User: The target is a bacterial 2-oxo-4-hydroxy-4-carboxy-5-ureidoimidazoline decarboxylase: MTSPGLERFNTASDEAVRRLLLGCADVPRWADEVAAGRPYADVEAALRAARTAAEPWTDGEVDAALARHPRIGERAEGQARDAAHSRREQSGVDPADTDVARRLREGNRAYEDRFGHVFLIRAAGRSAAEILAALDQRLTHDPETERRTAAEQLREIAVLRLQGELA

The starting design is a 69-residue minibinder: SKKEEIEAIALILMEYFLKDMGFSEEEIKEIMSKGEDAEDLVKYLRKNYPKKGLEKYLNEFEEELKKIQ

Predicted structure:
């Protein structure tokens, strides 16, 4: 199914489309492969190409792309301070059941401290509880497993961003 | 309070959503300043960013907000 966004994508200059794709994921080899597949017959075809292009991304590509992603809210230090303060004032309450916001902030900080990069997850369509569960699970990963998991999320986010551009 | 905790959760989810949609850290800071709660921010986004293709995801986000009420 062709949309105005898809028509613009299919007919844009190589330079313009590469810039757009790098905004979806800062992985030049991926961007070049998706661009080279134009014209796409419909949005699904473009998204299918985006899901598979340049697979697998190299460790260097993943590390570079992760380094460019913004962190959640203010720097983790500021949010960790707020979370620590809230925890101390929260006496007699089970933190796992009553302070999801604090756990999200603390989990993001713990993740960044352990792995050295931002916690990435395709959050659209996930509840706060699902994001917390993912944080808890991914904190148990060894570094190589987590790099692959983060790469999967980078690609899912890239597909999400492209879908928004092609609408 | 529980109402304040629910709103804090909603605002954190909004930040995740904005990062996924490709907003920069500076854009997110500005957007987060435009309303007092997540519902205000959804209205702001619908009004001011219609070309980003956000409508489907804003609808999904609002459904998640209802679940944490």
């Amino acid at each position: 199914m062709t949309s105005p966004g898809l028509e613009r994508f299919n007919t844009a200059s190589d330079e313009a489309v590469r810039r757009l794709l790098l905004g979806c994921a800062d992985v030049p080899r991926w961007a070049d492969e998706v661009a080279a597949g134009r014209p796409y017959a419909d949005v699904e075809a473009a998204l299918r190409a985006a899901r598979t292009a340049a697979e697998p991304w190299t460790d260097g590509e993943v590390d570079a792309a992760l380094a460019r992603h913004p962190r959640i809210g203010e720097r983790a230090e500021g949010q960790a301070r707020d979370a620590a303060h809230s925890r101390r004032e929260q006496s007699g309450v089970d933190p796992a059941d009553t302070d999801v916001a604090r756990r999200l902030r603390e989990g993001n900080r713990a993740y960044e401290d352990r792995f050295g990069h931002v916690f990435l997850i395709r959050a659209a369509g996930r509840s706060a509880a699902e994001i917390l569960a993912a944080l808890d699970q991914r904190l148990t990963h060894d570094p190589e497993t987590e790099r692959r998991t983060a790469a999967e999320q980078l690609r899912e986010i890239a597909v999400l961003r492209l879908q928004g551009e092609l609408a | 309070s529980k109402k304040e905790e629910i709103e804090a959760i909603a605002l954190i989810l909004m930040e995740y959503f904005l990062k996924d949609m490709g907003f920069s850290e500076e854009e997110i800071k500005e957007i987060m300043s435009k309303g007092e709660d997540a519902e205000d921010l959804v209205k702001y986004l619908r009004k001011n960013y219609p070309k980003k293709g956000l409508e489907k995801y804003l609808n999904e986000f609002e459904e998640e907000l209802k679940k944490i009420q």

Where do they meet?

Advisor: The binder's first helix lies against the target helix bearing Ala101 and Asn108 and the loops around Ile72 and Ala123. Its fourth helix reaches target Ser127 and Leu160. Nothing is measured in a lab: structures and outcomes alike are computer predictions. Each round is compared with the parent, the best design so far.

User: What is the verdict on p.Ile12His: a help, a hindrance, or neither?

Advisor: A predicted hindrance. In helix 1, Ile12 rests against target Ala101, Leu104 and Arg105. Histidine keeps the first two, and the binder shifts. A polar ring probably suits this greasy patch poorly.

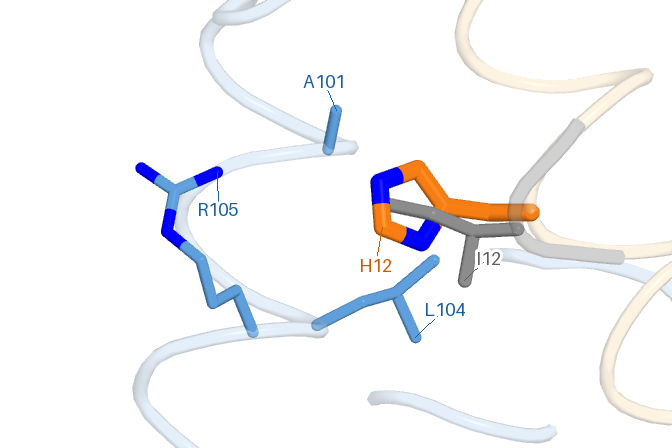
Replacement p.Ile12His, old side chain gray and new orange, with target Ala101, Leu104 and Arg105 in blue. Here and below, any dashes link polar atoms that lie close in one sampled model; the text follows the consensus of the predictions, so the two can differ.

User: Is p.Tyr16Leu likely to hurt the interaction?

Advisor: Yes, it is predicted to. Tyr16 nestles among target Ile72, Phe119, Ile121, Ala123 and Ile131 and hydrogen-bonds to Asn108. Leucine keeps only Ile72 and Ala123 in a shifted pose, apparently underfilling the pocket.

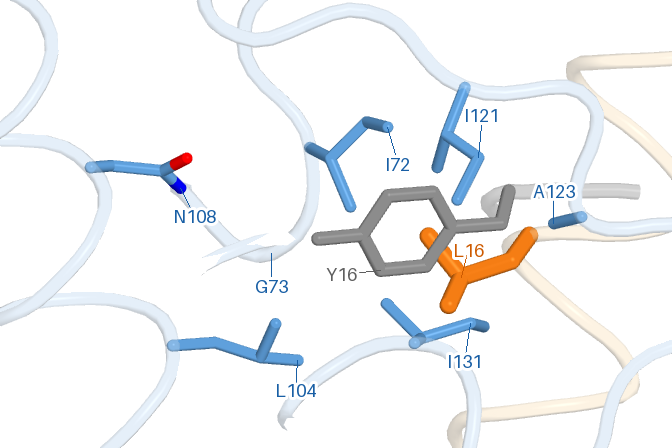
Replacement p.Tyr16Leu with target Ile72, Asn108 and Ala123.

User: What does p.Asp20Tyr do to binding?

Advisor: It greatly weakens predicted binding. Asp20 hydrogen-bonds to the target's Ala123 backbone and, through its own backbone, to Arg161. The variant cannot be placed reliably; perhaps a bulky ring cannot substitute for a compact acceptor.

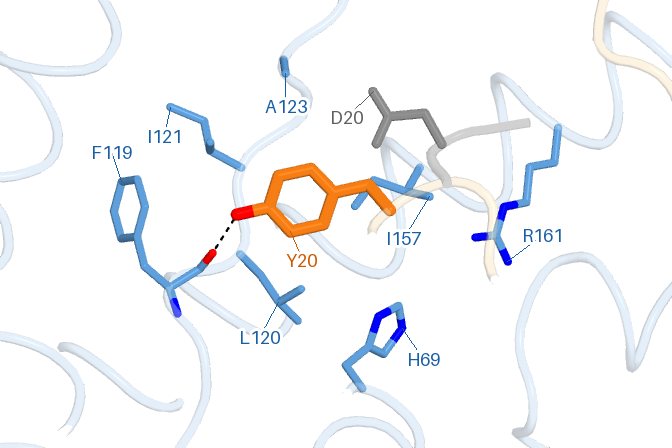
Replacement p.Asp20Tyr with target Ala123, Ile157 and Arg161.

User: Is the p.Ala8Pro variant a stronger binder than the parent, or a weaker one?

Advisor: Weaker, as modelled. Ala8 only grazes target Ala101; proline also brushes Asp97, and the binder moves. Lacking a backbone amide hydrogen, proline may distort helix 1.

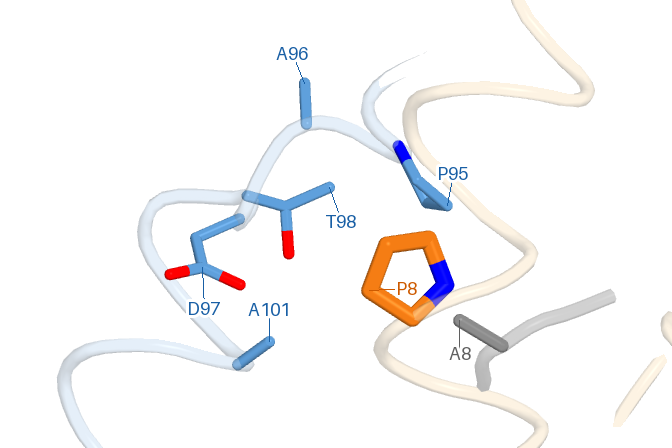
Replacement p.Ala8Pro with target Asp97 and Ala101.

User: Does the design bind better with p.Phe17Tyr?

Advisor: Yes, predicted binding improves, making this the parent. Phe17 has no lasting target contact, whereas tyrosine meets target Ala123 and Ala124 and hydrogen-bonds to the Gly125 backbone. Its hydroxyl seems to suit this loop, although binder Leu13 and Met21 each lose a contact.

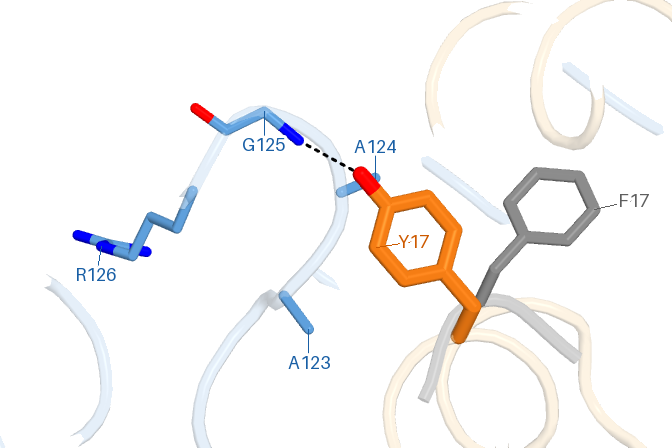
Replacement p.Phe17Tyr with target Ala123, Ala124 and Gly125.

User: Is p.Ile9Trp a help, a hindrance, or neither?

Advisor: A large predicted hindrance. Ile9 touches target Val100 and Ala101; tryptophan trades Ala101 for Ala128. It may be too bulky to sit well against the target helix.

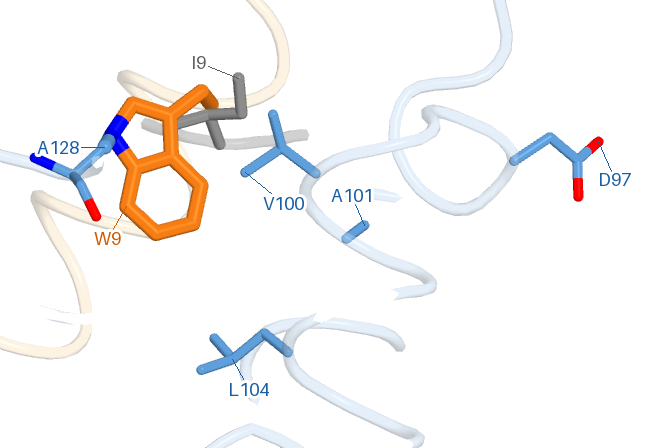
Replacement p.Ile9Trp with target Val100, Ala101 and Ala128.

User: Would p.Glu5Lys hurt the interaction?

Advisor: No, predicted binding stays about the same, and the parent stays. Lysine gives up Glu5's contact with target Thr98, suggesting that this contact early in helix 1 matters little.

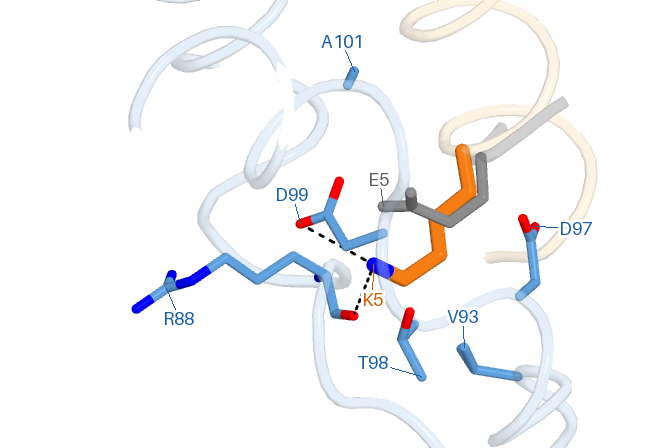
Replacement p.Glu5Lys with target Asp97, Thr98 and Asp99.

User: How does p.Lys19Gln affect binding?

Advisor: Computed binding holds steady, so it is not adopted. Like lysine, glutamine hydrogen-bonds to the target's Pro70 backbone and touches Ile72, so the charge looks dispensable. Lysine's bond to target Phe119 and Tyr17's to target Gly125 disappear without evident cost.

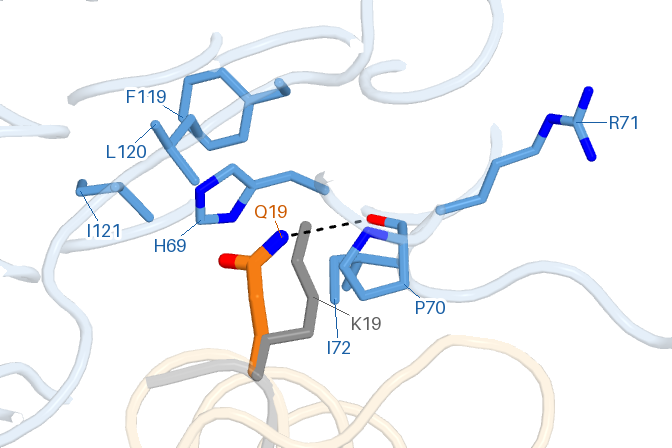
Replacement p.Lys19Gln with target Pro70, Ile72 and Phe119.

User: With p.Glu4Asp, p.Glu36Val and p.Tyr57Arg together, is the binder stronger or weaker?

Advisor: Far weaker in the prediction, with no dependable placement. In the parent, Glu4 hydrogen-bonds to target His85, loop residue Glu36 has no steady partner, and Tyr57 in helix 4 bonds to target Gln163 and the Leu160 backbone. No single replacement can be blamed.

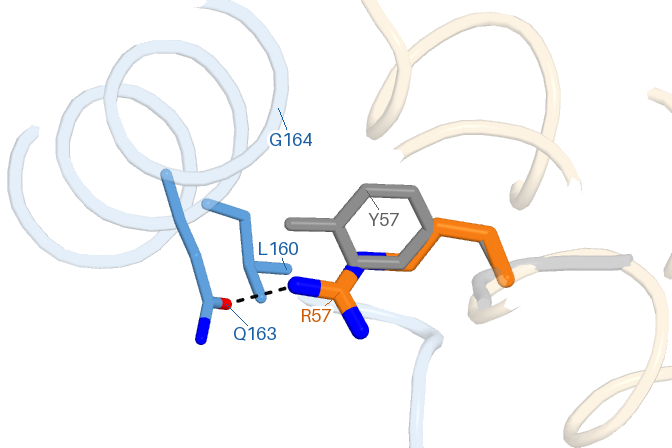
Replacement p.Tyr57Arg with target Leu160, Gln163 and Gly164.

User: Is binding better with p.Ser1Asn, p.Tyr16Trp and p.Lys19Glu?

Advisor: No, it is predicted to be worse. Tryptophan finds hydrophobic neighbours but loses the bond to target Asn108. Glu19 exchanges bonds to the target backbone for one to His69 and a salt bridge with Arg75. Binder position 1 hardly participates either way. The pose shifts, and the individual effects cannot be separated.

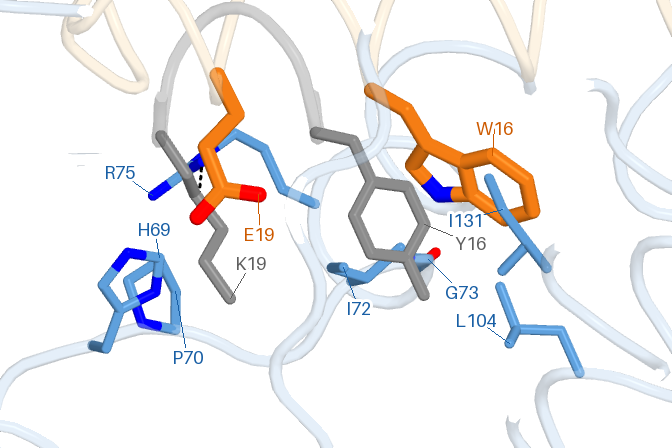
Replacements p.Tyr16Trp and p.Lys19Glu with target His69, Arg75 and Leu104.

User: What is the verdict on p.Glu4Tyr?

Advisor: A major hindrance, as computed. Tyrosine leans on target Ala84 instead of bonding to His85, and binder Lys19 loses its bond to target Pro70. Those polar links may outweigh any relief of repulsion between Glu4 and target Glu89.

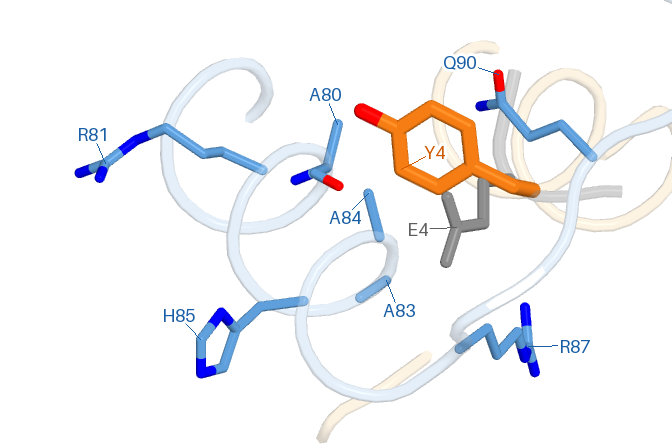
Replacement p.Glu4Tyr with target Ala84 and His85.

User: Are p.Leu11Lys, p.Ile12Val and p.Lys19Gln together likely to hurt?

Advisor: No, expected binding is about the same, and the parent stands. Valine keeps isoleucine's target partners, consistent with their similar branched shapes. Position 11 stays off the interface, while Gln19 moves from target Pro70 and Ile72 to Leu120.

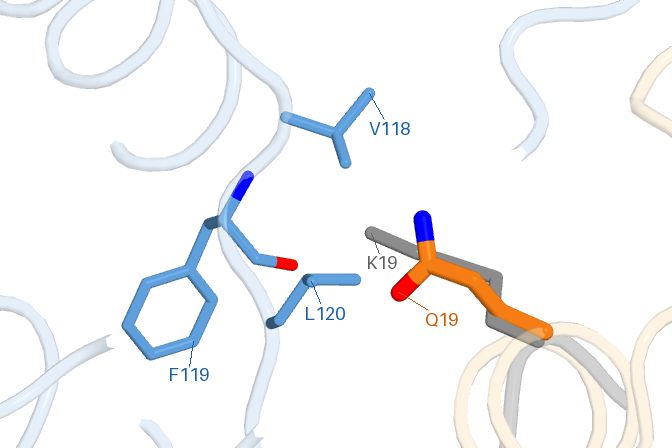
Replacement p.Lys19Gln with target Phe119 and Leu120, the old binder overlaid on the new pose.

User: What do p.Ile12Val, p.Lys19Gln and p.Lys56Phe do to binding?

Advisor: They strengthen predicted binding, and all three enter the parent. Val12 retains target Ala101 and Leu104, and Gln19 bonds to the Pro70 backbone. In helix 4, Lys56 only skims target Gln163, whereas phenylalanine lies against Leu160. That hydrophobic pairing is plausible as a contributor, but this round does not isolate it.

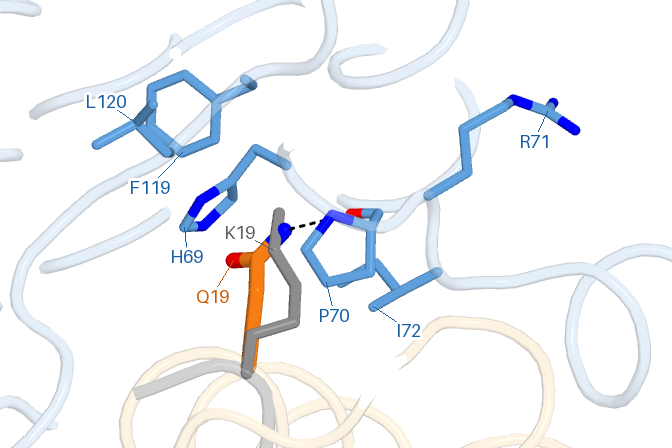
Replacement p.Lys19Gln with target Pro70, Arg71 and Ile72.

User: Is the p.Phe56Glu variant stronger or weaker than this parent?

Advisor: Weaker, by prediction. Glutamate leaves target Leu160 and merely brushes Gln163, supporting the idea that this position benefits from a nonpolar surface.

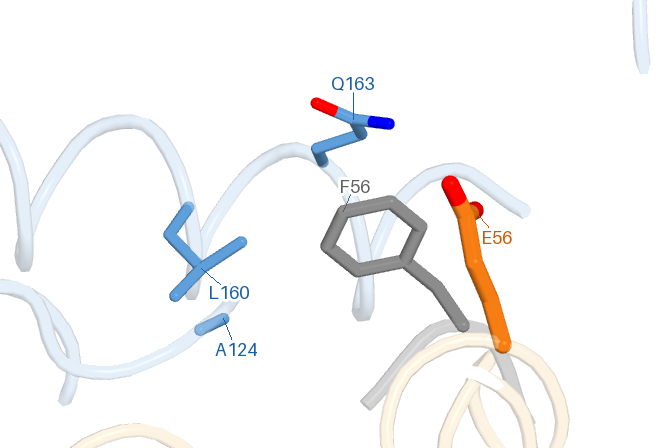
Replacement p.Phe56Glu with target Ala124, Leu160 and Gln163.

User: Does p.Glu64Gln make it bind better?

Advisor: No, modelled binding is about the same, so Glu64 stays. Both side chains reach from helix 4 to target Arg126 and Ser127. Glutamate's charge and its bond to the Ser127 backbone appear expendable.

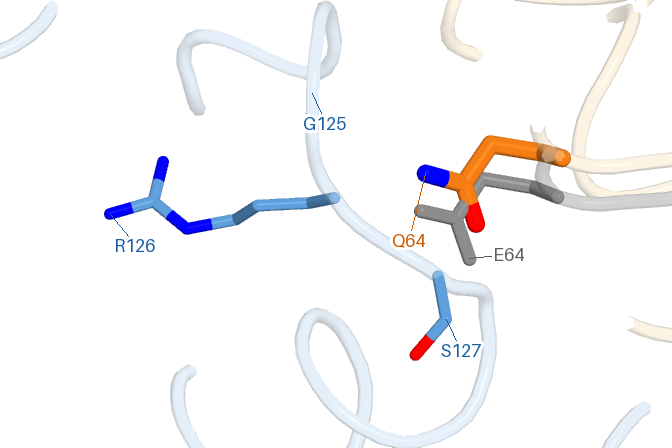
Replacement p.Glu64Gln with target Arg126 and Ser127.

User: Are p.Tyr17Trp, p.Gly22Glu and p.Glu25Leu a help, a hindrance, or neither?

Advisor: Together, a predicted hindrance. Tryptophan still touches target Ala123 and Ala124 but loses tyrosine's bonds to that loop's backbone. Loop residue 22 goes from grazing target Arg161 to touching target Gly23, and Leu25 in helix 2 removes a like charge near target Glu74. The lost bonds may matter, though the causes are entangled.

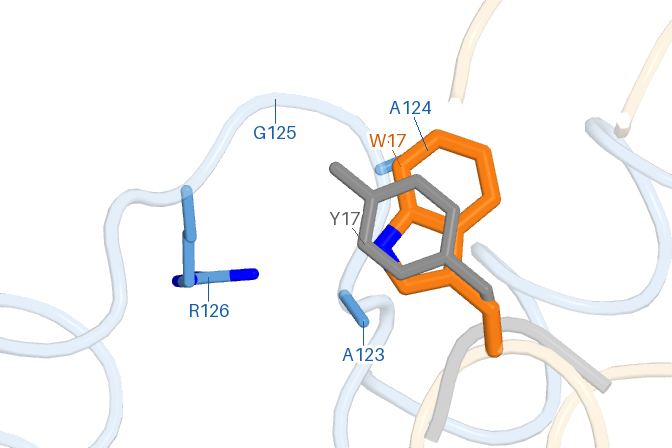
Replacement p.Tyr17Trp with target Ala123, Ala124 and Gly125.

User: Is p.Leu54Ile likely to hurt?

Advisor: No, predicted binding is essentially unchanged, and Leu54 stays. Neither isomer makes lasting target contact from this helix 4 position.

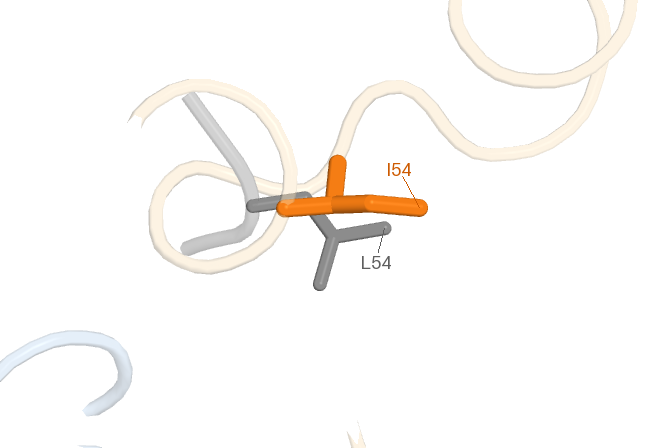
Replacement p.Leu54Ile, with no target residue near enough to show.

User: What does p.Leu65Tyr do to binding?

Advisor: It strengthens computed binding and is kept. Neither residue at this helix 4 position steadily touches the target, so the contacts do not explain the gain.

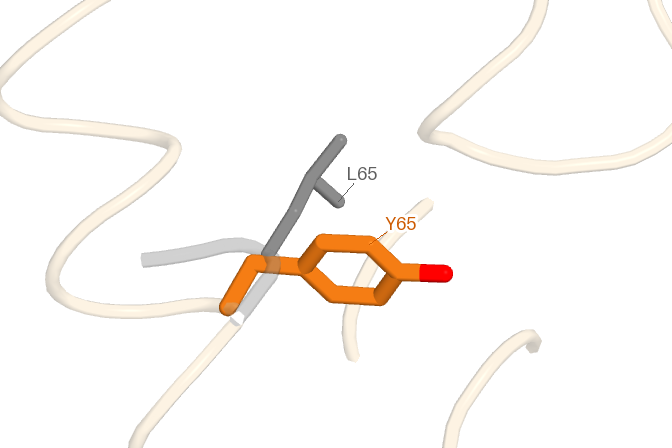
Replacement p.Leu65Tyr, with no target residue near enough to show.

User: Which design is best overall?

Advisor: The one carrying p.Ile12Val, p.Phe17Tyr, p.Lys19Gln, p.Lys56Phe and p.Leu65Tyr. It is predicted to bind far better than the start, with a confidently modelled interface.

Its sequence is: SKKEEIEAIALVLMEYYLQDMGFSEEEIKEIMSKGEDAEDLVKYLRKNYPKKGLEFYLNEFEEEYKKIQ

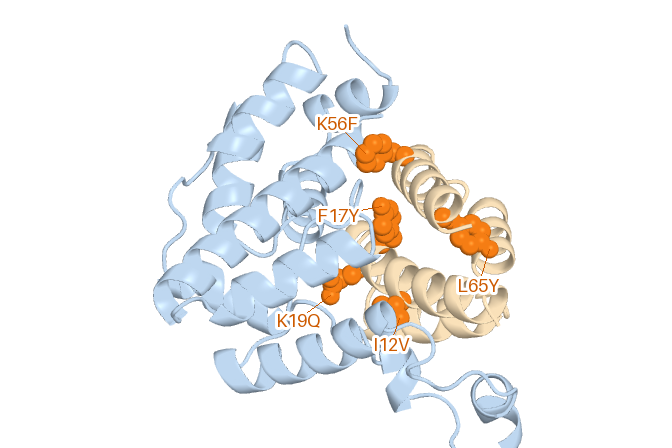
The final complex, target pale blue and binder pale orange, with side chains changed from the start as orange spheres.

User: What does this target want from a binder?

Advisor: The predictions favor an interface carried by helix 1: Tyr16 filling the hydrophobic pocket and bonding to target Asn108, with Tyr17 and a compact Asp20 bonding to the target backbone around Ala123 to Gly125. They favor modest aliphatic side chains at binder positions 9 and 12, lysine or glutamine at 19, and glutamate over tyrosine at 4.

In helix 4, they favor Phe56 against target Leu160 and, for unexplained reasons, Tyr65. Keeping Tyr57 looks prudent, though it changes only alongside other replacements. Binder positions 5, 54 and 64 tolerate the replacements tried.

They disfavor proline at binder position 8, bulky rings at 9 or 20, histidine at 12, leucine at 16 and glutamate at 56.